# Antibody Fv variants against an Ltp family lipoprotein

The target is an Ltp family lipoprotein from the Terrabacteria group, possibly a single domain of it.

Target sequence (residues cited without a prefix): MANLPTEYKSALNKAYAYSEKMAMSKMGLYNQLTSEYGEKFSPEAAQYAIDNVKADWNSNTLIKARKYQDSMSMSPEAIRDQLTSEYGEKFTQEEADYAIQNLN

Starting Fv (heavy chain H: and light chain L:, each numbered sequentially): VH: QVQLVETGGGLVQPGGSLRLSCEASEINFSKYGMTWVRQAPGKGLEWVSLIGYNGKTYLSDSLKGRFTVSRDNSKNTMNLEMNSLRAGDTAVYYCAREGYYSEDGGTVWGQGTTVTVSS VL: AIQLTQSPSSLSASVGDRVTITCQATHDTGGFVNWYQQKPGKAPKLLIYDANKRVTGVPSRFSGSGFGTTFTFTISSLQPEDIATYFCHQNDEGASIFGPGTKVEIK

Backbone model:
């Protein structure tokens, strides 16, 4: 068992906060943790955090999809584009499929 | 490249009516919600209404009963019917397409049309 | 629906100064705020989306950060062309909610 650097523990704690409060995607979370304008964690610490955070990525995708539907009145087709766009939420296609199938 | 153009502004007396129109150049107009936002001279931005992709309407509480928003997807237009106008409705009215945010900008805005309510 | 506040309501700074604007939401919607620049007679222009992402072509001196209910916008070195009013923004329950704006002027 390797000793976990303090930066890795801090990154993981932030990953839980962002995942639970902001329903972020795995890649969106990585970018938030490493961003010069975000948390500024090292790539290694951010990678550790996204690999170890116990997040329900499908649930997060659905939460975001519902928000786009409810707050911005977007169609399911537009929501799928937003969920998977590299300029948007960065969810996977499988996660977006799950979310669209479970929208009202 | 999406462009929005508002028309229908002008000078109107209190109690009068105007109909604003917002025309979009985008082929995917029907996928997105459309929003009216206004700005009184020297003031901030105030949300007026949203009409969803499915035609559902949302309106600022203070404007209910006086304003009605509609859309015609076959013409790529959104309209704002304004009745019982008051001096406080004097503003530049912007239409905006609600959508995802991207590197090229998210919500697209028109350049605005001016409504002046004056005796 | 949420309300957004901004601080300060106006500021005057010298060219080269660092400028920071704060946006506060009344509650956490699970979303990030966006930052718009508006020059007189023009439509608002999006500079920052999702709290910290710059639109293509926006100079690197503009930045943002935050989540939850507290967000900041920074101009690292104020330039004469940055004279404008800056608004934070978030969509909530169908409404486009804007902060009251911060007017930025050069001394």
């Amino acid at each position: 068992m390797a000793n976990l650097p303090t930066e890795y523990k801090s990154a993981l704690n932030k990953a839980y906060a962002y995942s639970e409060k902001m329903a972020m995607s795995k890649m969106g979370l990585y970018n938030q943790l490493t961003s010069e304008y975000g948390e500024k964690f090292s790539p290694e610490a951010a990678q550790y955090a996204i690999d170890n955070v116990k997040a329900d990525w499908n649930s997060n995708t659905l939460i975001k999809a519902r928000k786009y539907q409810d707050s911005m009145s977007m169609s399911p087709e537009a929501i799928r584009d937003q969920l998977t766009s590299e300029y948007g939420e960065k969810f996977t296609q499988e996660e977006a499929d799950y979310a669209i199938q479970n929208l009202n | 490249q999406v462009q929005l153009v508002e028309t229908g502004g002008g000078l109107v007396q209190p109690g009068g009516s105007l109909r604003l129109s917002c025309e979009a150049s985008e082929i995917n107009f029907s996928k997105y919600g459309m929003t009216w936002v206004r700005q009184a001279p020297g003031k901030g931005l105030e949300w007026v209404s949203l009409i969803g992709y499915n035609g559902k309407t949302y309106l600022s509480d203070s404007l209910k009963g006086r304003f009605t928003v509609s859309r015609d997807n076959s013409k790529n237009t959104m309209n704002l019917e304004m009745n019982s106008l008051r001096a406080g409705d004097t503003a530049v009215y912007y239409c905006a397409r609600e959508g995802y945010y991207s590197e090229d900008g998210g919500t697209v805005w028109g350049q605005g049309t001016t409504v002046t309510v004056s005796s | 629906a949420i309300q957004l506040t901004q601080s300060p309501s106006s500021l005057s700074a010298s060219v080269g100064d660092r400028v920071t604007i704060t946006c506060q939401a009344t509650h956490d919607t699970g979303g990030f705020v966006n930052w718009y620049q508006q020059k007189p007679g023009k439509a608002p222009k999006l500079l920052i989306y999702d709290a910290n992402k710059r639109v293509t072509g926006v100079p690197s001196r503009f930045s943002g950060s935050g989540f939850g209910t507290t967000f900041t916008f920074t101009i690292s070195s104020l330039q004469p062309e940055d004279i404008a009013t800056y608004f934070c923004h978030q969509n909530d329950e169908g409404a486009s909610i804007f902060g009251p704006g911060t007017k930025v002027e050069i001394k």

All structures and binding effects described here are computed, not measured.

## 1. H:p.Lys31Thr/L:p.Asn52Met

H:Lys31 in CDR-H1 hydrogen-bonds through its backbone to target Ser75 and forms a salt bridge with Glu77. L:Asn52 in CDR-L2 hydrogen-bonds to Gln32 and touches Tyr37.

The variant ranks about level with the starting design, which remains the current lead. H:Thr31 keeps the backbone bonds but loses the salt bridge, while L:Met52 lies against Tyr18, Met22, Met24 and Gln32. New nonpolar contact may offset the lost polar interactions.

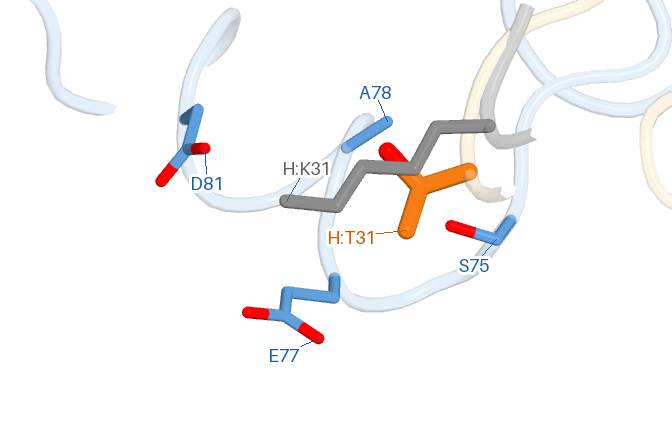
H:p.Lys31Thr near target Ser75, Glu77, Ala78 and Asp81, with the old side chain gray, the new one orange and target residues blue. Here and below, any dashes link polar atoms that lie close in one sampled model; the text goes by what most predictions agree on, which may be fewer bonds.

## 2. H:p.Tyr53Leu

H:Tyr53 in CDR-H2 lies along target Ser73, Met74, Ser75 and Pro76, and shares a backbone hydrogen bond with Ser73.

The variant ranks far worse and is dropped. No reliable binding pose emerges, which suggests that leucine cannot substitute for the broad ring along this loop.

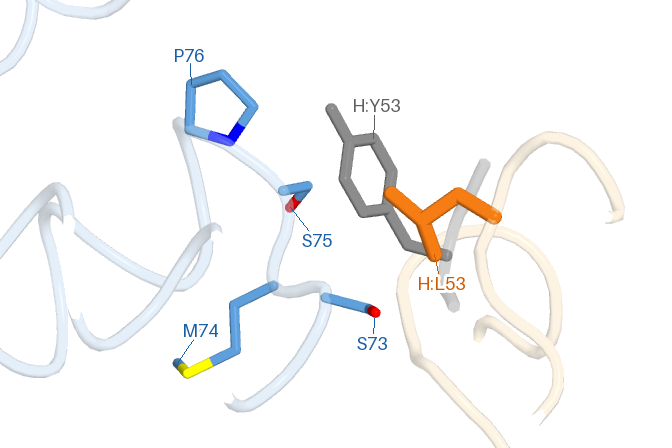
H:p.Tyr53Leu beside target Ser73, Met74, Ser75 and Pro76.

## 3. H:p.Gly106Lys/L:p.Asn52Ile

H:Gly106 in CDR-H3 has no persistent target contact. L:Asn52 sits against Gln32 and Tyr37.

This pair ranks better and becomes the current lead. L:Ile52 meets Tyr18, Met22 and Gln32, whereas H:Lys106 still makes no lasting contact. A hydrophobic side chain plausibly suits this largely nonpolar patch, although neither replacement is tested alone.

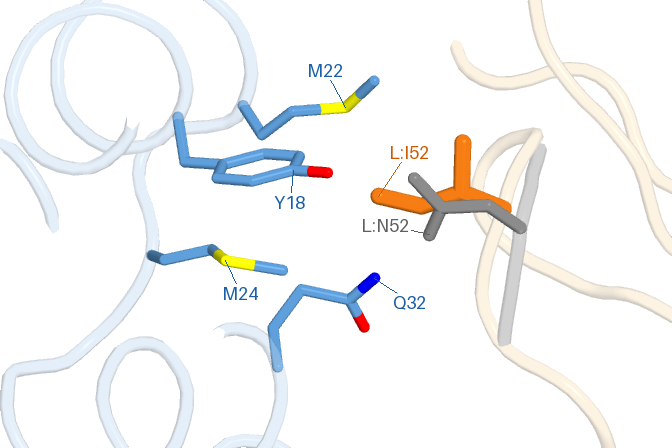
L:p.Asn52Ile with target Tyr18, Met22, Met24 and Gln32, the old binder overlaid on the new pose.

## 4. H:p.Tyr100Gly/L:p.Phe32Pro

H:Tyr100 in CDR-H3 rests against target Tyr68 and Met72, and L:Phe32 in CDR-L1 against Met22.

The result ranks worse, so the lead is kept. H:Gly100 only grazes Met74 and Gln82, and L:Pro32 only grazes Ser71 and Met72. H:Glu103 also leaves Tyr87 and approaches the like-charged Asp81. Lost aromatic packing is a likely cost, but it cannot be assigned to either ring.

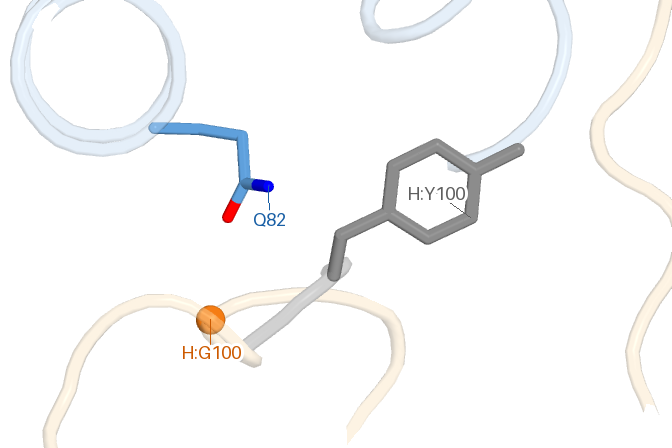
H:p.Tyr100Gly near target Gln82, the old binder overlaid on the new pose.

## 5. H:p.Gly33Ser/L:p.Ile52Tyr

H:Gly33 in CDR-H1 lightly touches target Met72 and Ser73. L:Ile52 occupies the patch formed by Tyr18, Met22 and Gln32.

Ranking far worse, the variant is discarded. The complex cannot be modelled with confidence. Both replacements add bulk close to the target, so either could cause crowding.

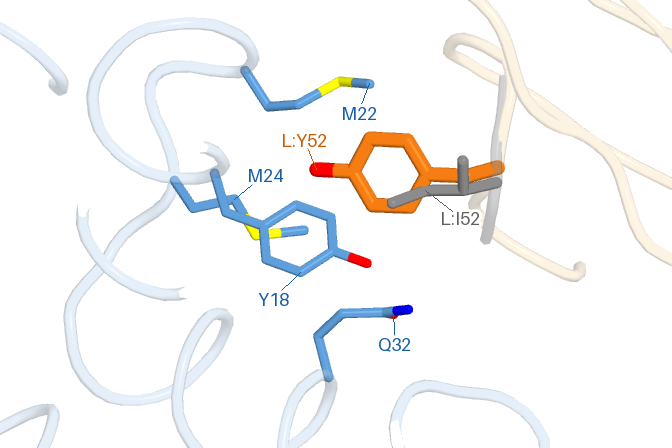
L:p.Ile52Tyr with target Tyr18, Met22, Met24 and Gln32, the variant overlaid on the earlier pose.

## 6. H:p.Tyr53Leu

This replacement is now made in the lead carrying H:Lys106 and L:Ile52, where H:Tyr53 still spans target Ser73 to Pro76.

It ranks worse and is not retained. A pose does form, with H:Leu53 against Ser73, Met74 and Ser75, but the Pro76 contact and the backbone bond to Ser73 disappear. Neighbouring H:Tyr32 also loses Met74. The ring's reach appears to help seat this loop.

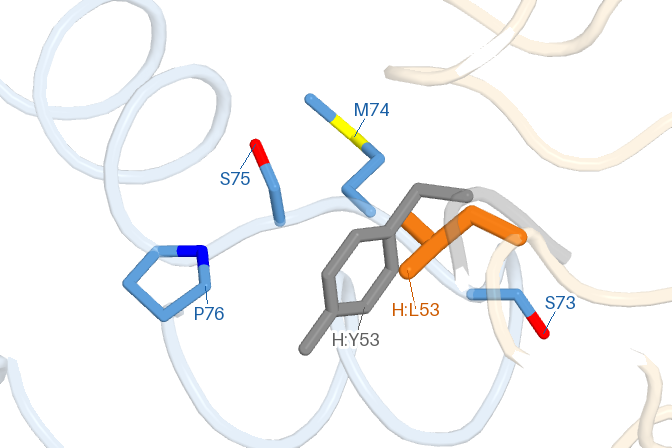
H:p.Tyr53Leu alongside target Ser73, Met74, Ser75 and Pro76.

## 7. L:p.Gly31Tyr

L:Gly31 in CDR-L1 makes only marginal contact with target Lys67.

The tyrosine variant ranks better and takes over as the current lead. L:Tyr31 lies against Lys21, Met22 and Lys64, probably covering methionine and lysine carbon chains that glycine cannot reach. Elsewhere, L:Asn91 gains a backbone hydrogen bond to Lys67 and L:Thr56 meets Tyr87, while some peripheral packing is lost.

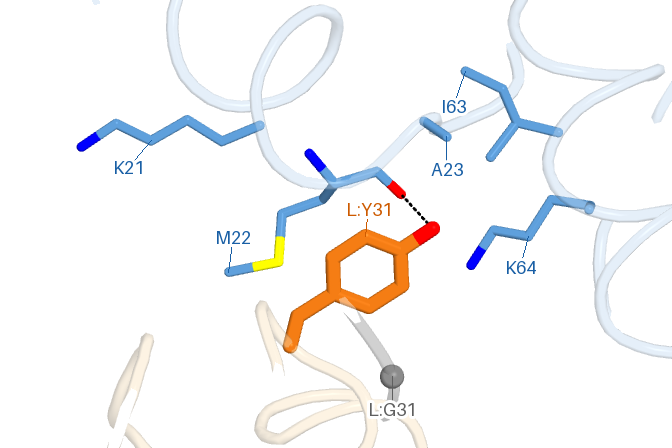
L:p.Gly31Tyr with target Lys21, Met22, Ala23, Ile63 and Lys64, the old binder overlaid on the new pose.

## 8. H:p.Tyr100Trp

H:Tyr100 contacts target Tyr68 and Met72, and in this lead its backbone hydrogen-bonds to Gln82.

The ranking is essentially unchanged, and tyrosine stays. H:Trp100 preserves the packing but not the Gln82 bond, and L:Asn91 loses Met72. The site seems to accept either aromatic ring without rewarding the larger one.

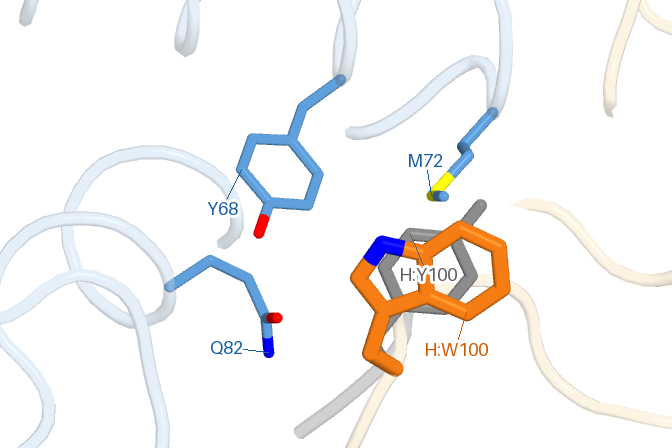
H:p.Tyr100Trp with target Tyr68, Met72 and Gln82.

## 9. H:p.Tyr101Trp

H:Tyr101 in CDR-H3 lies against target Gln82, Tyr87 and Gly88, with a backbone hydrogen bond to Gln82.

The variant ranks about the same and is not carried forward. H:Trp101 keeps Gln82 and Gly88, gives up Tyr87, reaches Glu89 and hydrogen-bonds to Ser85. Meanwhile H:Tyr53 loses Pro76, and H:Lys31 switches its salt bridge from Glu77 to Asp81. Contacts appear to be redistributed with no net benefit.

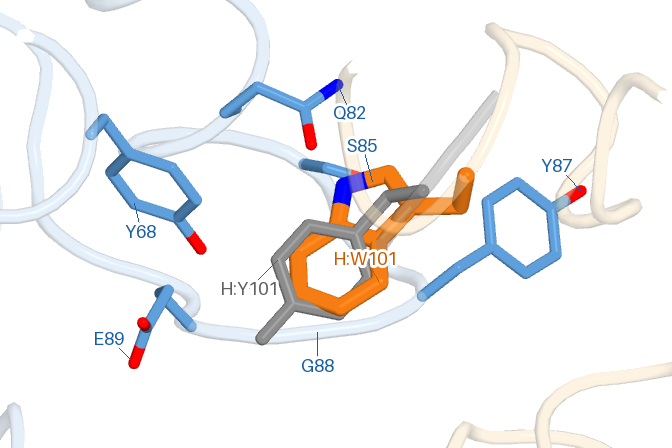
H:p.Tyr101Trp with target Tyr68, Gln82, Ser85, Tyr87, Gly88 and Glu89.

## 10. H:p.Gly52Ile/H:p.Tyr53Arg

In CDR-H2, H:Gly52 brushes target Ser73, while H:Tyr53 bonds to the Ser73 backbone and covers Met74 to Pro76.

The pair ranks far worse, leaving the lead in place. No dependable pose is found. Loss of the ring would fit the leucine results, but a branched side chain at H:52 could also obstruct the close backbone approach.

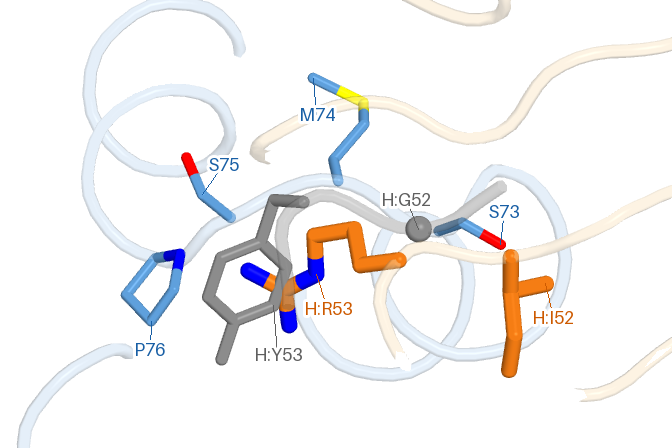
H:p.Gly52Ile/H:p.Tyr53Arg beside target Ser73, Met74, Ser75 and Pro76.

## 11. H:p.Tyr101Asn/L:p.Asn91Glu

H:Tyr101 contacts target Gln82, Tyr87 and Gly88. L:Asn91 in CDR-L3 touches Met72 and has a backbone hydrogen bond to Lys67.

There is no appreciable change in rank, and the lead stands. H:Asn101 makes no sustained contact, and L:Glu91 retains only the Lys67 bond. H:Tyr100 now packs against Gln82 instead of bonding to it, and H:Ser102 bonds to Ser85. The ring at H:101 thus looks dispensable, perhaps because its neighbours compensate.

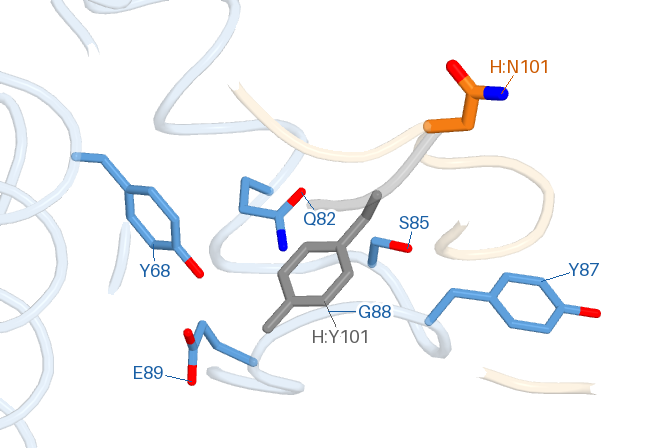
H:p.Tyr101Asn with target Tyr68, Gln82, Ser85, Tyr87, Gly88 and Glu89.

## 12. H:p.Tyr101Pro/L:p.Asn91Tyr

The same positions are replaced, with H:Tyr101 again starting against target Gln82, Tyr87 and Gly88, and L:Asn91 against Lys67 and Met72.

This combination ranks better and is adopted as the current lead. H:Pro101 only skims Tyr87, while L:Tyr91 lies against Ser71 and Met72. The new ring may cover the methionine more fully, and proline may stiffen CDR-H3, but the effects are not separated.

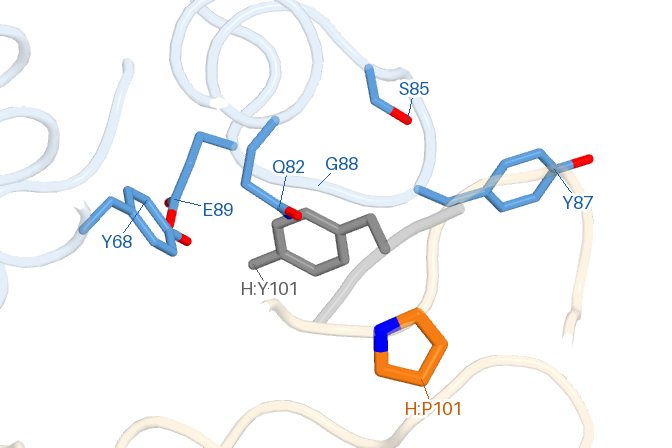
H:p.Tyr101Pro with target Tyr68, Gln82, Ser85, Tyr87, Gly88 and Glu89.

## 13. H:p.Glu103Pro/L:p.Phe32Tyr/L:p.Arg54Leu

In this lead, H:Glu103 in CDR-H3 touches target Tyr87, L:Phe32 touches Lys67, and L:Arg54 in CDR-L2 touches Tyr37.

The variant ranks better, and all three replacements are carried forward. H:Pro103 sits against Asp81 and Gln82 and makes a backbone hydrogen bond to Ser85. L:Tyr32 and L:Leu54 keep their predecessors' partners. Removing a negative charge near Asp81 and restraining the loop may help, though the light-chain changes could also contribute.

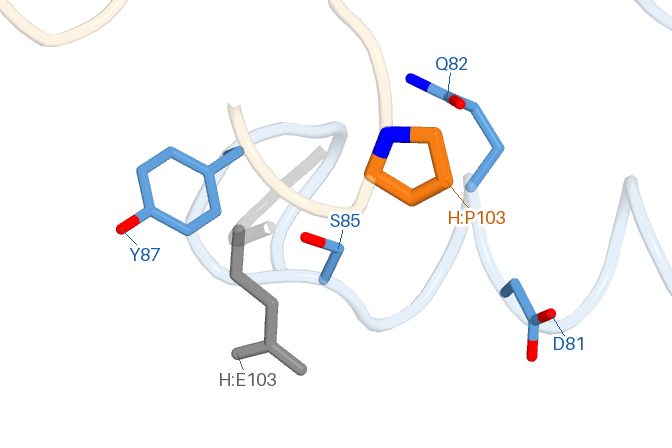
H:p.Glu103Pro with target Asp81, Gln82, Ser85 and Tyr87, the old binder overlaid on the new pose.

## 14. H:p.Pro103Gln/L:p.Lys53Tyr/L:p.Thr56Arg

H:Pro103 engages target Asp81, Gln82 and Ser85. In CDR-L2, L:Lys53 touches Met24 and forms a salt bridge with Glu89, despite the nearby positive Lys64, and L:Thr56 rests on Tyr87.

This variant ranks far worse and is set aside. H:Gln103 makes only glancing contact with Ser85 and Tyr87, and L:Tyr53 keeps Met24 but loses the salt bridge. These losses probably outweigh a new hydrogen bond from L:Arg56 to Tyr87.

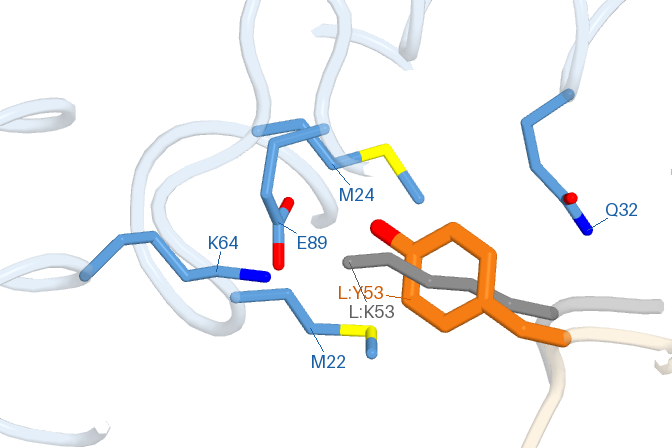
L:p.Lys53Tyr with target Met22, Met24, Gln32, Lys64 and Glu89.

## 15. H:p.Glu98Leu/L:p.Tyr31Asp

H:Glu98 in CDR-H3 has no stable target contact. L:Tyr31 lies against Lys21 and Met22 and hydrogen-bonds to the Met22 backbone.

The pair ranks better and becomes the current lead. L:Asp31 keeps contact with Met22 and forms a salt bridge with Lys64, while H:Leu98 lightly touches Met72. L:Asp50 also gains a salt bridge with Lys67. Charge pairing with these lysines is a plausible reason, as is removing an acid near the nonpolar Met72.

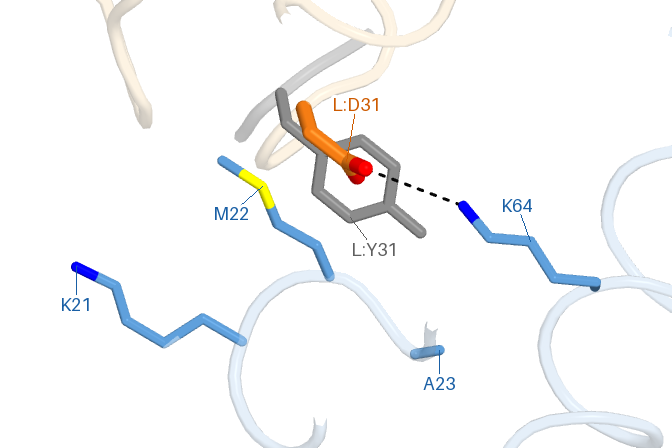
L:p.Tyr31Asp with target Lys21, Met22, Ala23 and Lys64.

## Final design and target preferences

Variant 15 is the best overall, ranking far better than the start with a confidently predicted interface. It carries H:p.Glu98Leu/H:p.Tyr101Pro/H:p.Glu103Pro/H:p.Gly106Lys and L:p.Gly31Asp/L:p.Phe32Tyr/L:p.Asn52Ile/L:p.Arg54Leu/L:p.Asn91Tyr.

Final sequence: VH: QVQLVETGGGLVQPGGSLRLSCEASEINFSKYGMTWVRQAPGKGLEWVSLIGYNGKTYLSDSLKGRFTVSRDNSKNTMNLEMNSLRAGDTAVYYCARLGYPSPDGKTVWGQGTTVTVSS VL: AIQLTQSPSSLSASVGDRVTITCQATHDTGDYVNWYQQKPGKAPKLLIYDAIKLVTGVPSRFSGSGFGTTFTFTISSLQPEDIATYFCHQYDEGASIFGPGTKVEIK

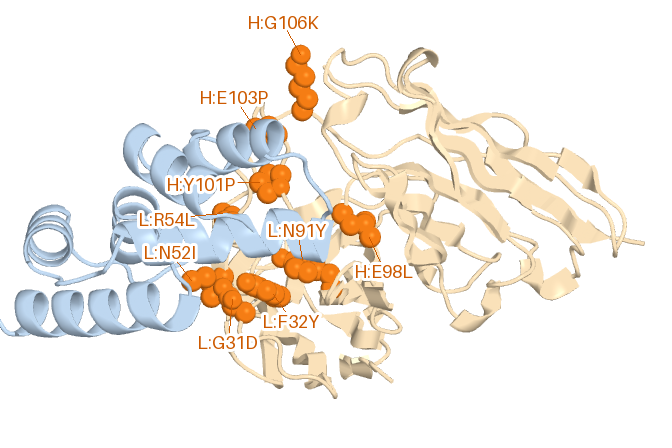
The final complex, with the target pale blue, the binder pale orange and side chains that differ from the start as orange spheres.

Along the target's Ser73 to Pro76 loop, the predictions favor tyrosine at H:53 and close backbone pairing by H:Lys31, H:Gly33 and H:Tyr53. Around Met72 they favor aromatic side chains at H:100 and L:91, and on the Tyr18/Met22 patch a medium-sized hydrophobic residue such as L:Ile52. Position L:31 benefits from a side chain that reaches Met22 and Lys64, either tyrosine or, in the best design, aspartate. That design pairs acids at L:31 and L:50 with the Lys64/Lys67 region, L:Lys53 with Glu89, and H:Pro103 with Asp81 to Ser85. Position H:101 tolerates varied side chains.

The predictions most directly disfavor replacing H:Tyr53 with leucine, and show no gain from tryptophan at H:100 or H:101. On the weaker evidence of combined replacements, they also argue against enlarging H:Gly33 or H:Gly52, placing tyrosine at L:52, removing the rings at H:100 and L:32, and giving up H:Pro103 and L:Lys53.